# Tuning a minibinder against a Paenibacillus Knr4/Smi1-like protein

The target was a Knr4/Smi1-like domain-containing protein from Paenibacillus, possibly a single domain of it.

Target sequence: MKLNSSVITTLQQERSEHEVYPPATEADIKETEIALGVRLPESYCKFVSEFSNGAYLYRCQEISAVGQGNQQIGALQHTYRPWTAGPHKVDDGQPIPIREGGYVTVDQLIPFAYDHNGNMWCFIVEKMQDHEYRVGYYDTFQPKLYGVMDSFHDWLNVCVSHREEVIRAIFDDDVIVHELGLG

The binder was a 66-residue miniprotein.

Starting sequence: SPDFSEEKRRFLIQQFKRGAERLIRISENGEVVEQARELLEEVDSADPEVVRAVLKKIHKRYLFNR

Computed backbone of the complex, before any changes:
Amino acid sequence: MKLNSSVITTLQQERSEHEVYPPATEADIKETEIALGVRLPESYCKFVSEFSNGAYLYRCQEISAVGQGNQQIGALQHTYRPWTAGPHKVDDGQPIPIREGGYVTVDQLIPFAYDHNGNMWCFIVEKMQDHEYRVGYYDTFQPKLYGVMDSFHDWLNVCVSHREEVIRAIFDDDVIVHELGLG
Amino acid sequence: SPDFSEEKRRFLIQQFKRGAERLIRISENGEVVEQARELLEEVDSADPEVVRAVLKKIHKRYLFNR
Repeated sequence: MKLNSSVITTLQQERSEHEVYPPATEADIKETEIALGVRLPESYCKFVSEFSNGAYLYRCQEISAVGQGNQQIGALQHTYRPWTAGPHKVDDGQPIPIREGGYVTVDQLIPFAYDHNGNMWCFIVEKMQDHEYRVGYYDTFQPKLYGVMDSFHDWLNVCVSHREEVIRAIFDDDVIVHELGLG
Repeated sequence: SPDFSEEKRRFLIQQFKRGAERLIRISENGEVVEQARELLEEVDSADPEVVRAVLKKIHKRYLFNR
């Protein structure tokens, strides 16, 4: 789904409540797509190019940047990823159960929003629907994926519609399951 | 099941450092800031699960008294 103009309007109206950065260029997006070897979802591309290249929503929820990022926001292309070569291969092909049923493998996940407690929201790389990937919350300690939604747009709408719960969820994954009903 | 790979352990430590550094930057609560600084002194050598539990407590204190 494309990024809804009402969500962008809300983000702009609340701009002073976030930490925001200069918008991304098309070159930043292309650099990241090349580095990751995948297409980025349309709603995330609109967010970084029209609102902010990376952010801390409500000063709390980090959203990764395209391109090289900056000192405050990590770059999406440099995030922890199971498909990169190296010693974290233990997590590579490991099936991650989805609470709603089914599974994905760790190598399908691209983290785009960290809670700094070891968990993260991820794009689920698969065949796109309407230029979007599903997104989900990855608990690295079980491991388990929950809070699955159809797109980054839907996730962003949750963030702006449920700001207090989102702020608490960064510090307490029970909020995701019980207060937001996303588990 | 296996222990965390060294790469995953390094990732977790970096995430906990970013979380503590963020609290130091945004909090006006001296107790939160002091506890986050104390956590940073231990983060490289302590058990990641213990660091995580402590960081979560500091975060909750921040939420109740920023």

The site on the target consisted largely of loops, including a stretch from Asp115 to Gly118, and was rich in aromatic residues such as Tyr56, Tyr80, Tyr114 and Phe141. The binder met it mainly with helices 1 and 3.

All structures and outcomes here were computed, and none was measured. Each mutant was compared with its parent, the best design up to that point.

## Mutant 1

With p.Phe16Ser, p.Arg22Asp, p.Arg52Gln and p.His59Val, predicted affinity fell sharply. No reliable binding pose emerged. In the parent, Arg22 formed a salt bridge with target Glu19, so an aspartate there might be repelled. The other replaced residues had touched target Asn117, Phe141 and Phe171, leaving several possible causes.

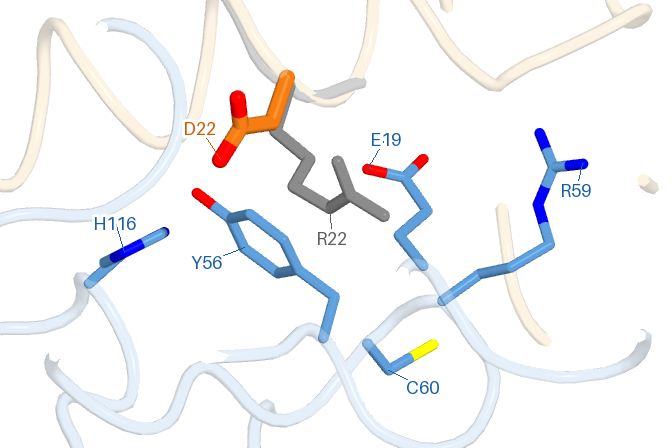
The p.Arg22Asp mutation on the parent's pose near target Glu19, Tyr56 and Arg59, with the old side chain gray, the new one orange and target residues blue. Dashes in these pictures mark polar contacts in a single prediction; the description keeps to bonds found in a majority of the models.

## Mutant 2

Combining p.Lys8Phe, p.Gln15Ile, p.Arg22Tyr and p.Leu55Lys was expected to give a much weaker binder. The complex could not be modelled with confidence. On helix 1, Lys8 had hydrogen-bonded to the backbone of target Thr140, which phenylalanine's side chain cannot do, but no mutation could be blamed individually.

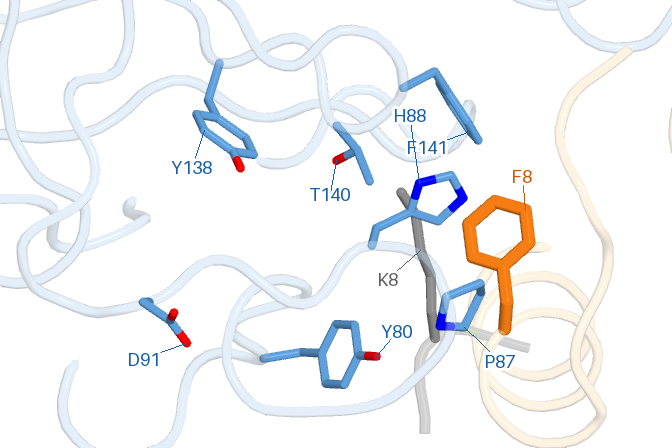
The p.Lys8Phe mutation near target Tyr80, Thr140 and Phe141.

## Mutant 3

The single mutation p.Gln15Glu increased predicted affinity. Like glutamine, the new helix 1 glutamate packed against target Tyr114 and His116, but it added hydrogen bonds to the side chain and backbone of His116. A carboxylate is a strong hydrogen-bond acceptor, and here it probably supplied better polar pairing with little change in shape. This mutant became the parent.

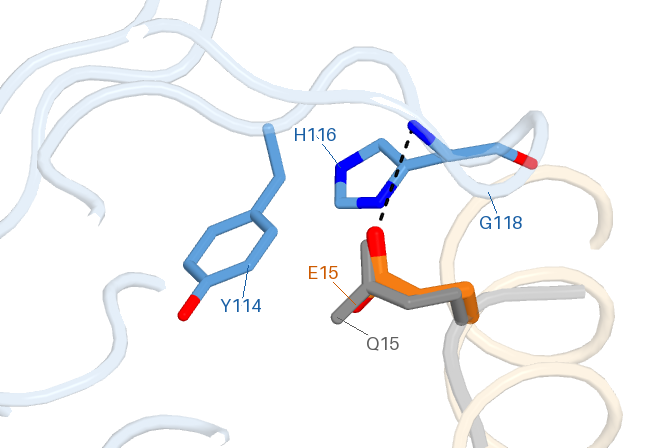
The p.Gln15Glu mutation beside target Tyr114, His116 and Gly118.

## Mutant 4

After p.Asp3Glu, predicted affinity was essentially unchanged. Either acid, in the binder's N-terminal loop, only grazed target Pro87, so the extra length apparently offered little. A few contacts changed elsewhere, and the parent was retained.

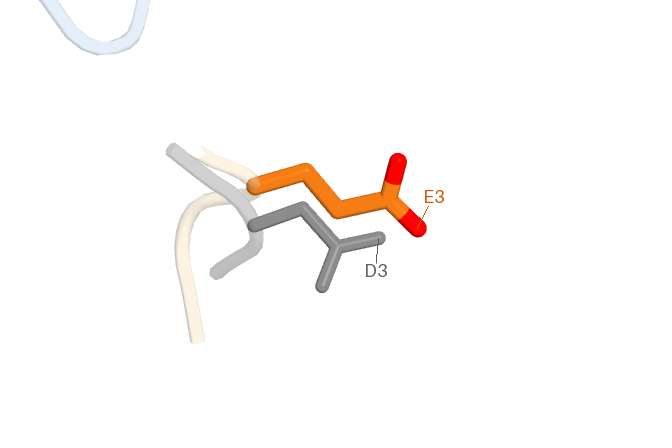
The p.Asp3Glu mutation, with no target residue near enough to be drawn.

## Mutant 5

Introducing p.Lys8Gln lowered predicted affinity. Lysine had packed against target Ala85 and hydrogen-bonded to both the backbone and side chain of Thr140, whereas glutamine merely brushed Tyr80. Although polar, glutamine is shorter and uncharged, and it seemed unable to stand in for lysine's long-reaching amine.

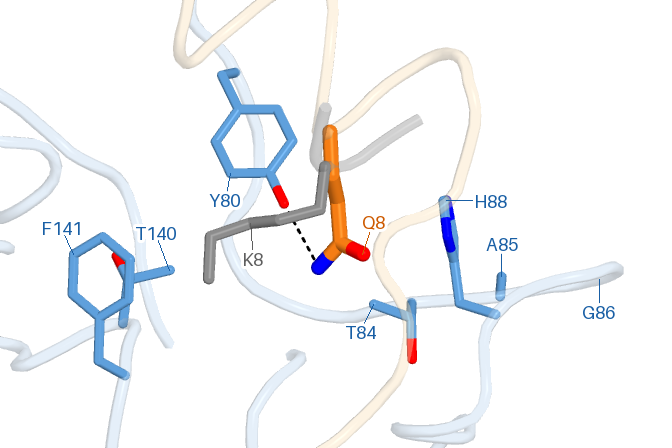
The p.Lys8Gln mutation near target Tyr80, Ala85 and Thr140.

## Mutant 6

The set p.Asp3Gln, p.Glu15Lys, p.Phe16Tyr and p.Lys60Arg caused a large drop in predicted affinity. Its placement on the target was uncertain. Reversing the charge at position 15 removed the acceptor that had paired with target His116, a plausible cause, though the accompanying mutations may have contributed.

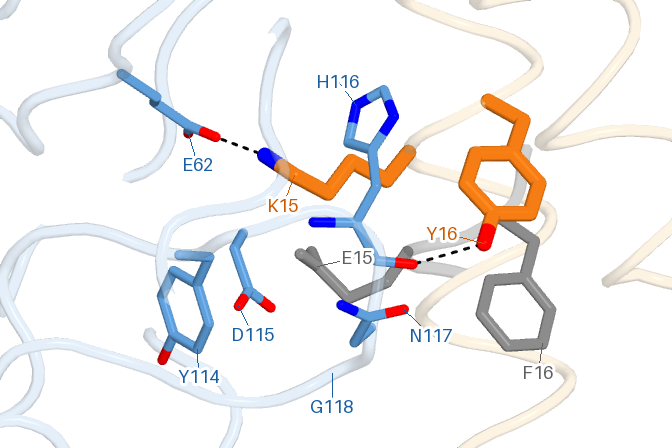
The p.Glu15Lys and p.Phe16Tyr mutations near target Tyr114, His116 and Asn117.

## Mutant 7

Together, p.Glu7Ala, p.Arg22Tyr, p.Ile26Val and p.His59Gln were expected to make a stronger binder. On helix 3, His59 had lacked a stable contact in the parent. Gln59, whose amide can both donate and accept hydrogen bonds, bonded to target Asn117 and the Asp115 backbone while resting against Phe171.

On helix 1, Tyr22 gave up arginine's salt bridge to target Glu19, but packed against target Tyr56 and Arg59 and kept a hydrogen bond to the latter's backbone. Ala7 lost glutamate's packing on target Trp83 and Thr84, and position 26 remained marginal. Elsewhere, binder Arg52 gained bonds to target Asn119 and Asp139, while binder Glu15 lost its bond to the His116 backbone.

The credit could not be divided, and all four mutations passed into the new parent. Tyr22 had also appeared in mutant 2, a reminder that a combination's result is no verdict on each member.

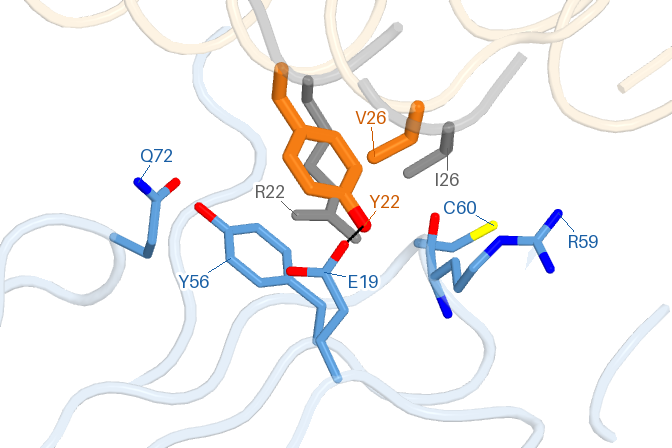
The p.Arg22Tyr and p.Ile26Val mutations near target Glu19, Tyr56 and Arg59.

## Mutant 8

Predicted affinity decreased with p.Glu15Arg. Arginine still lay against target Tyr114 and His116, but the hydrogen bond to His116 was gone. This suggested that filling the space was insufficient, and that the histidine preferred an acceptor to a positively charged donor.

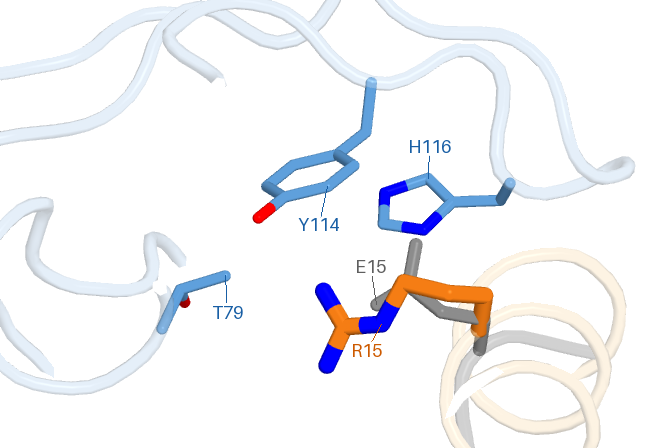
The p.Glu15Arg mutation near target Thr79, Tyr114 and His116.

## Mutant 9

The p.Phe11Trp mutant was expected to be a far weaker binder. Phe11, on helix 1, had nestled among target Tyr80, Trp83, Tyr114 and Met120. Tryptophan kept Tyr80 but left the others for Gly118 and Phe141, and the binder shifted, losing hydrogen bonds to target Gln72 and Asn119. The larger ring probably did not fit the hydrophobic cluster, and a new bond to the Gly118 backbone did not compensate.

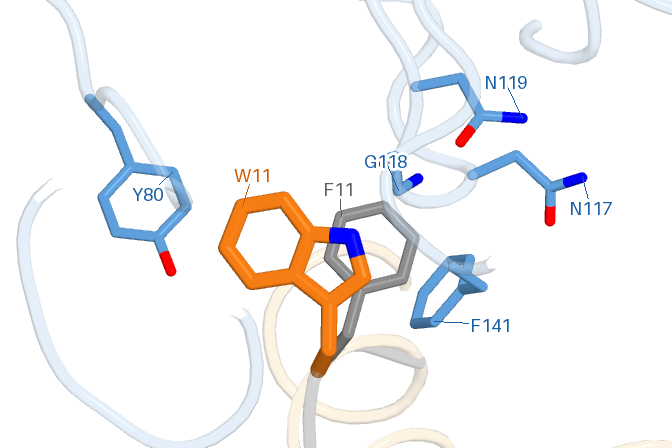
The p.Phe11Trp mutation near target Tyr80, Gly118 and Phe141, with the parent laid onto the mutant's pose.

## Mutant 10

A steep decrease in predicted affinity followed p.Ala7Leu, p.Lys8Met, p.Glu15Tyr and p.Arg18His. The model yielded no dependable pose. Losing both the Lys8 amine and the Glu15 carboxylate may have undone helix 1's polar links to target Thr140 and His116, although neither change was isolated here.

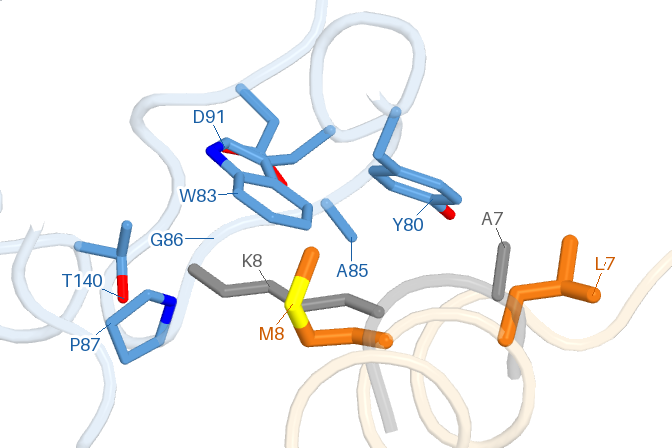
The p.Lys8Met and p.Ala7Leu mutations on the parent's pose, near target Trp83 and Thr140.

## Mutant 11

Carrying p.Pro2Glu, p.Phe11Trp, p.Arg18Lys and p.Gln59Glu, this mutant was expected to bind much more weakly. Its position could not be resolved. Trp11 had already been costly alone, making it a likely contributor. Glu59 would also have put a negative charge near target Asp115, where glutamine had bonded to the backbone.

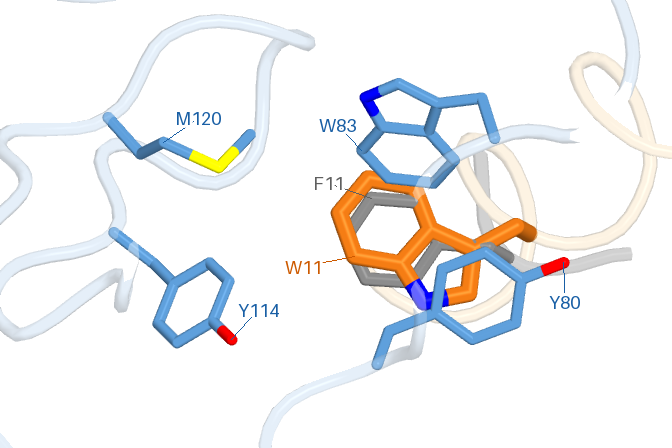
The p.Phe11Trp mutation on the parent's pose, among target Tyr80, Trp83, Tyr114 and Met120.

## Mutant 12

The mutations p.Asp3Pro, p.Phe16Tyr, p.Tyr22Trp and p.Glu49Gln reduced predicted affinity. Trp22 preserved packing on target Tyr56 and Arg59 but not the backbone hydrogen bond, perhaps for want of tyrosine's hydroxyl. Binder positions 16 and 49 both lost touch with target Phe141, and binder Arg52 lost its bonds to Asn119 and Asp139. Any of these losses could have mattered.

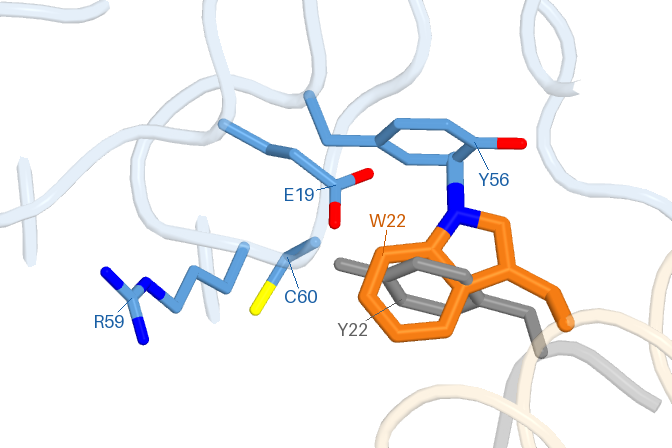
The p.Tyr22Trp mutation beside target Tyr56 and Arg59.

## Mutant 13

With p.Phe4Ile, p.Ala7Val, p.Glu15Asp and p.Arg66Gln, a weaker binder was predicted. The shorter Asp15 still hydrogen-bonded to target His116 and added a bond to the Gly118 backbone, but no longer packed on Tyr114. In the binder's terminal loops, Ile4 lost phenylalanine's contact with target Phe141, and Gln66 lost arginine's bond to the target Tyr58 backbone. Reduced reach may have been the common problem.

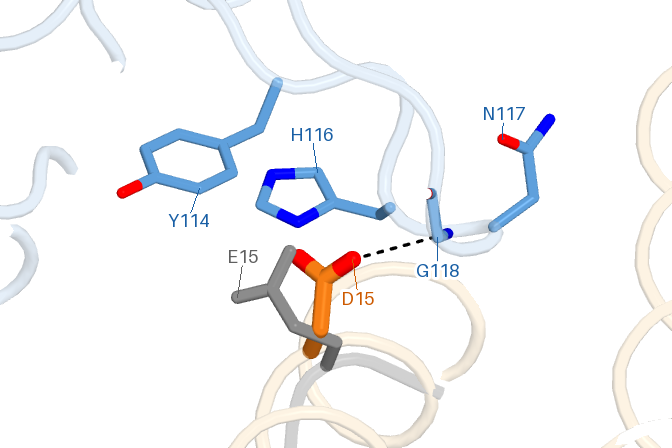
The p.Glu15Asp mutation near target Tyr114, His116 and Gly118.

## Mutant 14

Predicted affinity declined when p.Pro2Trp, p.Ser5Arg, p.Glu49Tyr and p.Gln59Met were combined. Trp2 found new packing on target Pro82, Ala85, Gly86 and His88, and Tyr49 stayed against target Phe141. Met59 still touched target Phe171 but lacked the amide that had bonded to Asp115 and Asn117. Binder Arg52 again lost its bonds to target Asn119 and Asp139. The polar losses plausibly outweighed the added packing.

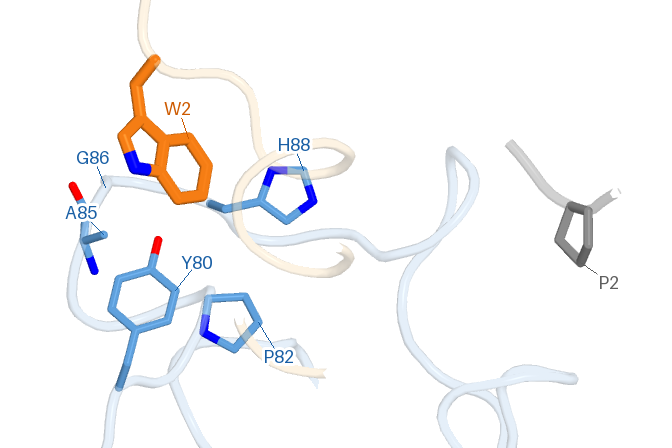
The p.Pro2Trp mutation near target Pro82, Ala85 and His88, with the parent laid onto the mutant's pose.

## Mutant 15

On its own, p.Pro2Ile left predicted affinity about level. Proline had rested on target Pro87, while isoleucine made no lasting contact, implying that this peripheral packing contributed little. The parent was kept.

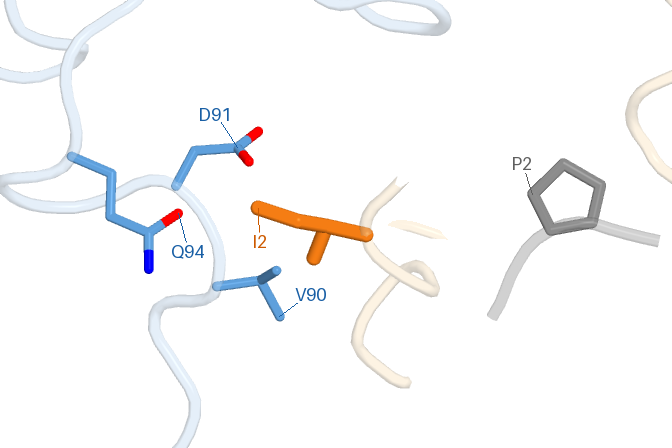
The p.Pro2Ile mutation near target Val90, Asp91 and Gln94, with the parent laid onto the mutant's pose.

## Mutant 16

The combination p.Phe11Tyr, p.Arg25Trp, p.Glu49Asp and p.Arg66Asn was expected to weaken binding greatly. No trustworthy complex was obtained. Tyr11 may have forced a hydroxyl into the target's hydrophobic cluster, and Trp25 could not reproduce arginine's salt bridge to target Glu19. The individual effects remained unknown.

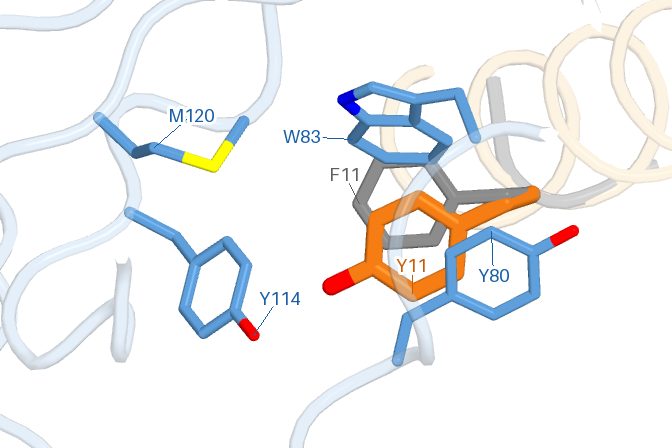
The p.Phe11Tyr mutation on the parent's pose, among target Tyr80, Trp83, Tyr114 and Met120.

## Mutant 17

Alone, p.Lys8Tyr produced a large decrease in predicted affinity. The binder no longer had a well-defined pose. Lysine had packed against target Trp83 and Thr140 while bonding to the Thr140 backbone. Since glutamine had also fared worse, this spot seemed to need a long, flexible, charged side chain, which a rigid ring could not imitate.

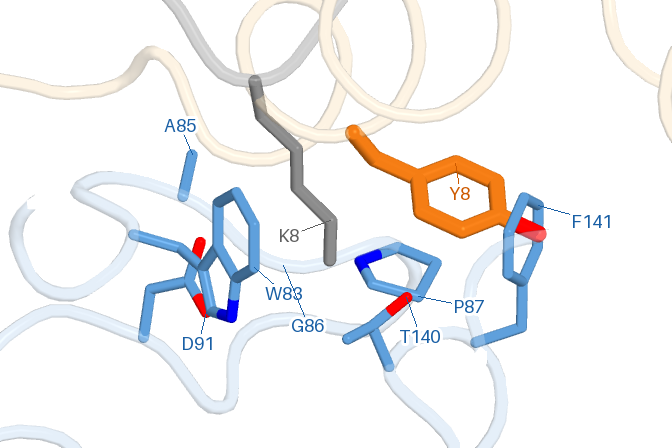
The p.Lys8Tyr mutation on the parent's pose, near target Trp83, Thr140 and Phe141.

## What the predictions favored

The best design was mutant 7, which differed from the start by p.Glu7Ala, p.Gln15Glu, p.Arg22Tyr, p.Ile26Val and p.His59Gln. It was expected to be a much stronger binder than the starting design, and its interface was modelled with confidence.

Final sequence: SPDFSEAKRRFLIQEFKRGAEYLIRVSENGEVVEQARELLEEVDSADPEVVRAVLKKIQKRYLFNR

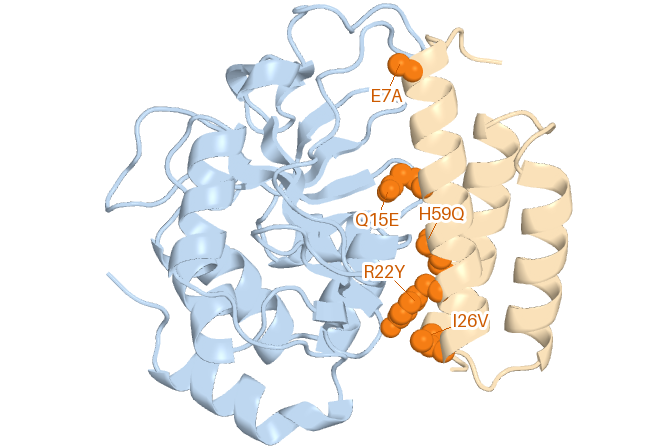
The final complex, with the target pale blue, the binder pale orange and side chains that differ from the start as orange spheres.

The clearest preferences lay on binder helix 1, where single mutations tested them. The predictions favored lysine at position 8 to reach target Thr140, phenylalanine at 11 to fit among target Tyr80, Trp83, Tyr114 and Met120, and glutamate at 15 to accept a hydrogen bond from target His116 while packing on Tyr114.

Other preferences were less certain because they rested on combinations. Binder Tyr22 offered a ring and a hydrogen bond at target Tyr56 and Arg59, and binder Gln59 offered a neutral amide to target Asp115 and Asn117. Binder Arg25 and Arg52 paired with target Glu19 and Asp139, respectively, while binder Phe4 and Phe16 covered target Phe141.

Binder positions 2 and 3 tolerated the single changes tried but gained nothing from them. The predictions argued against a bulkier ring at 11, a positive charge at 15, and replacing Lys8 with either a shorter neutral side chain or an aromatic one.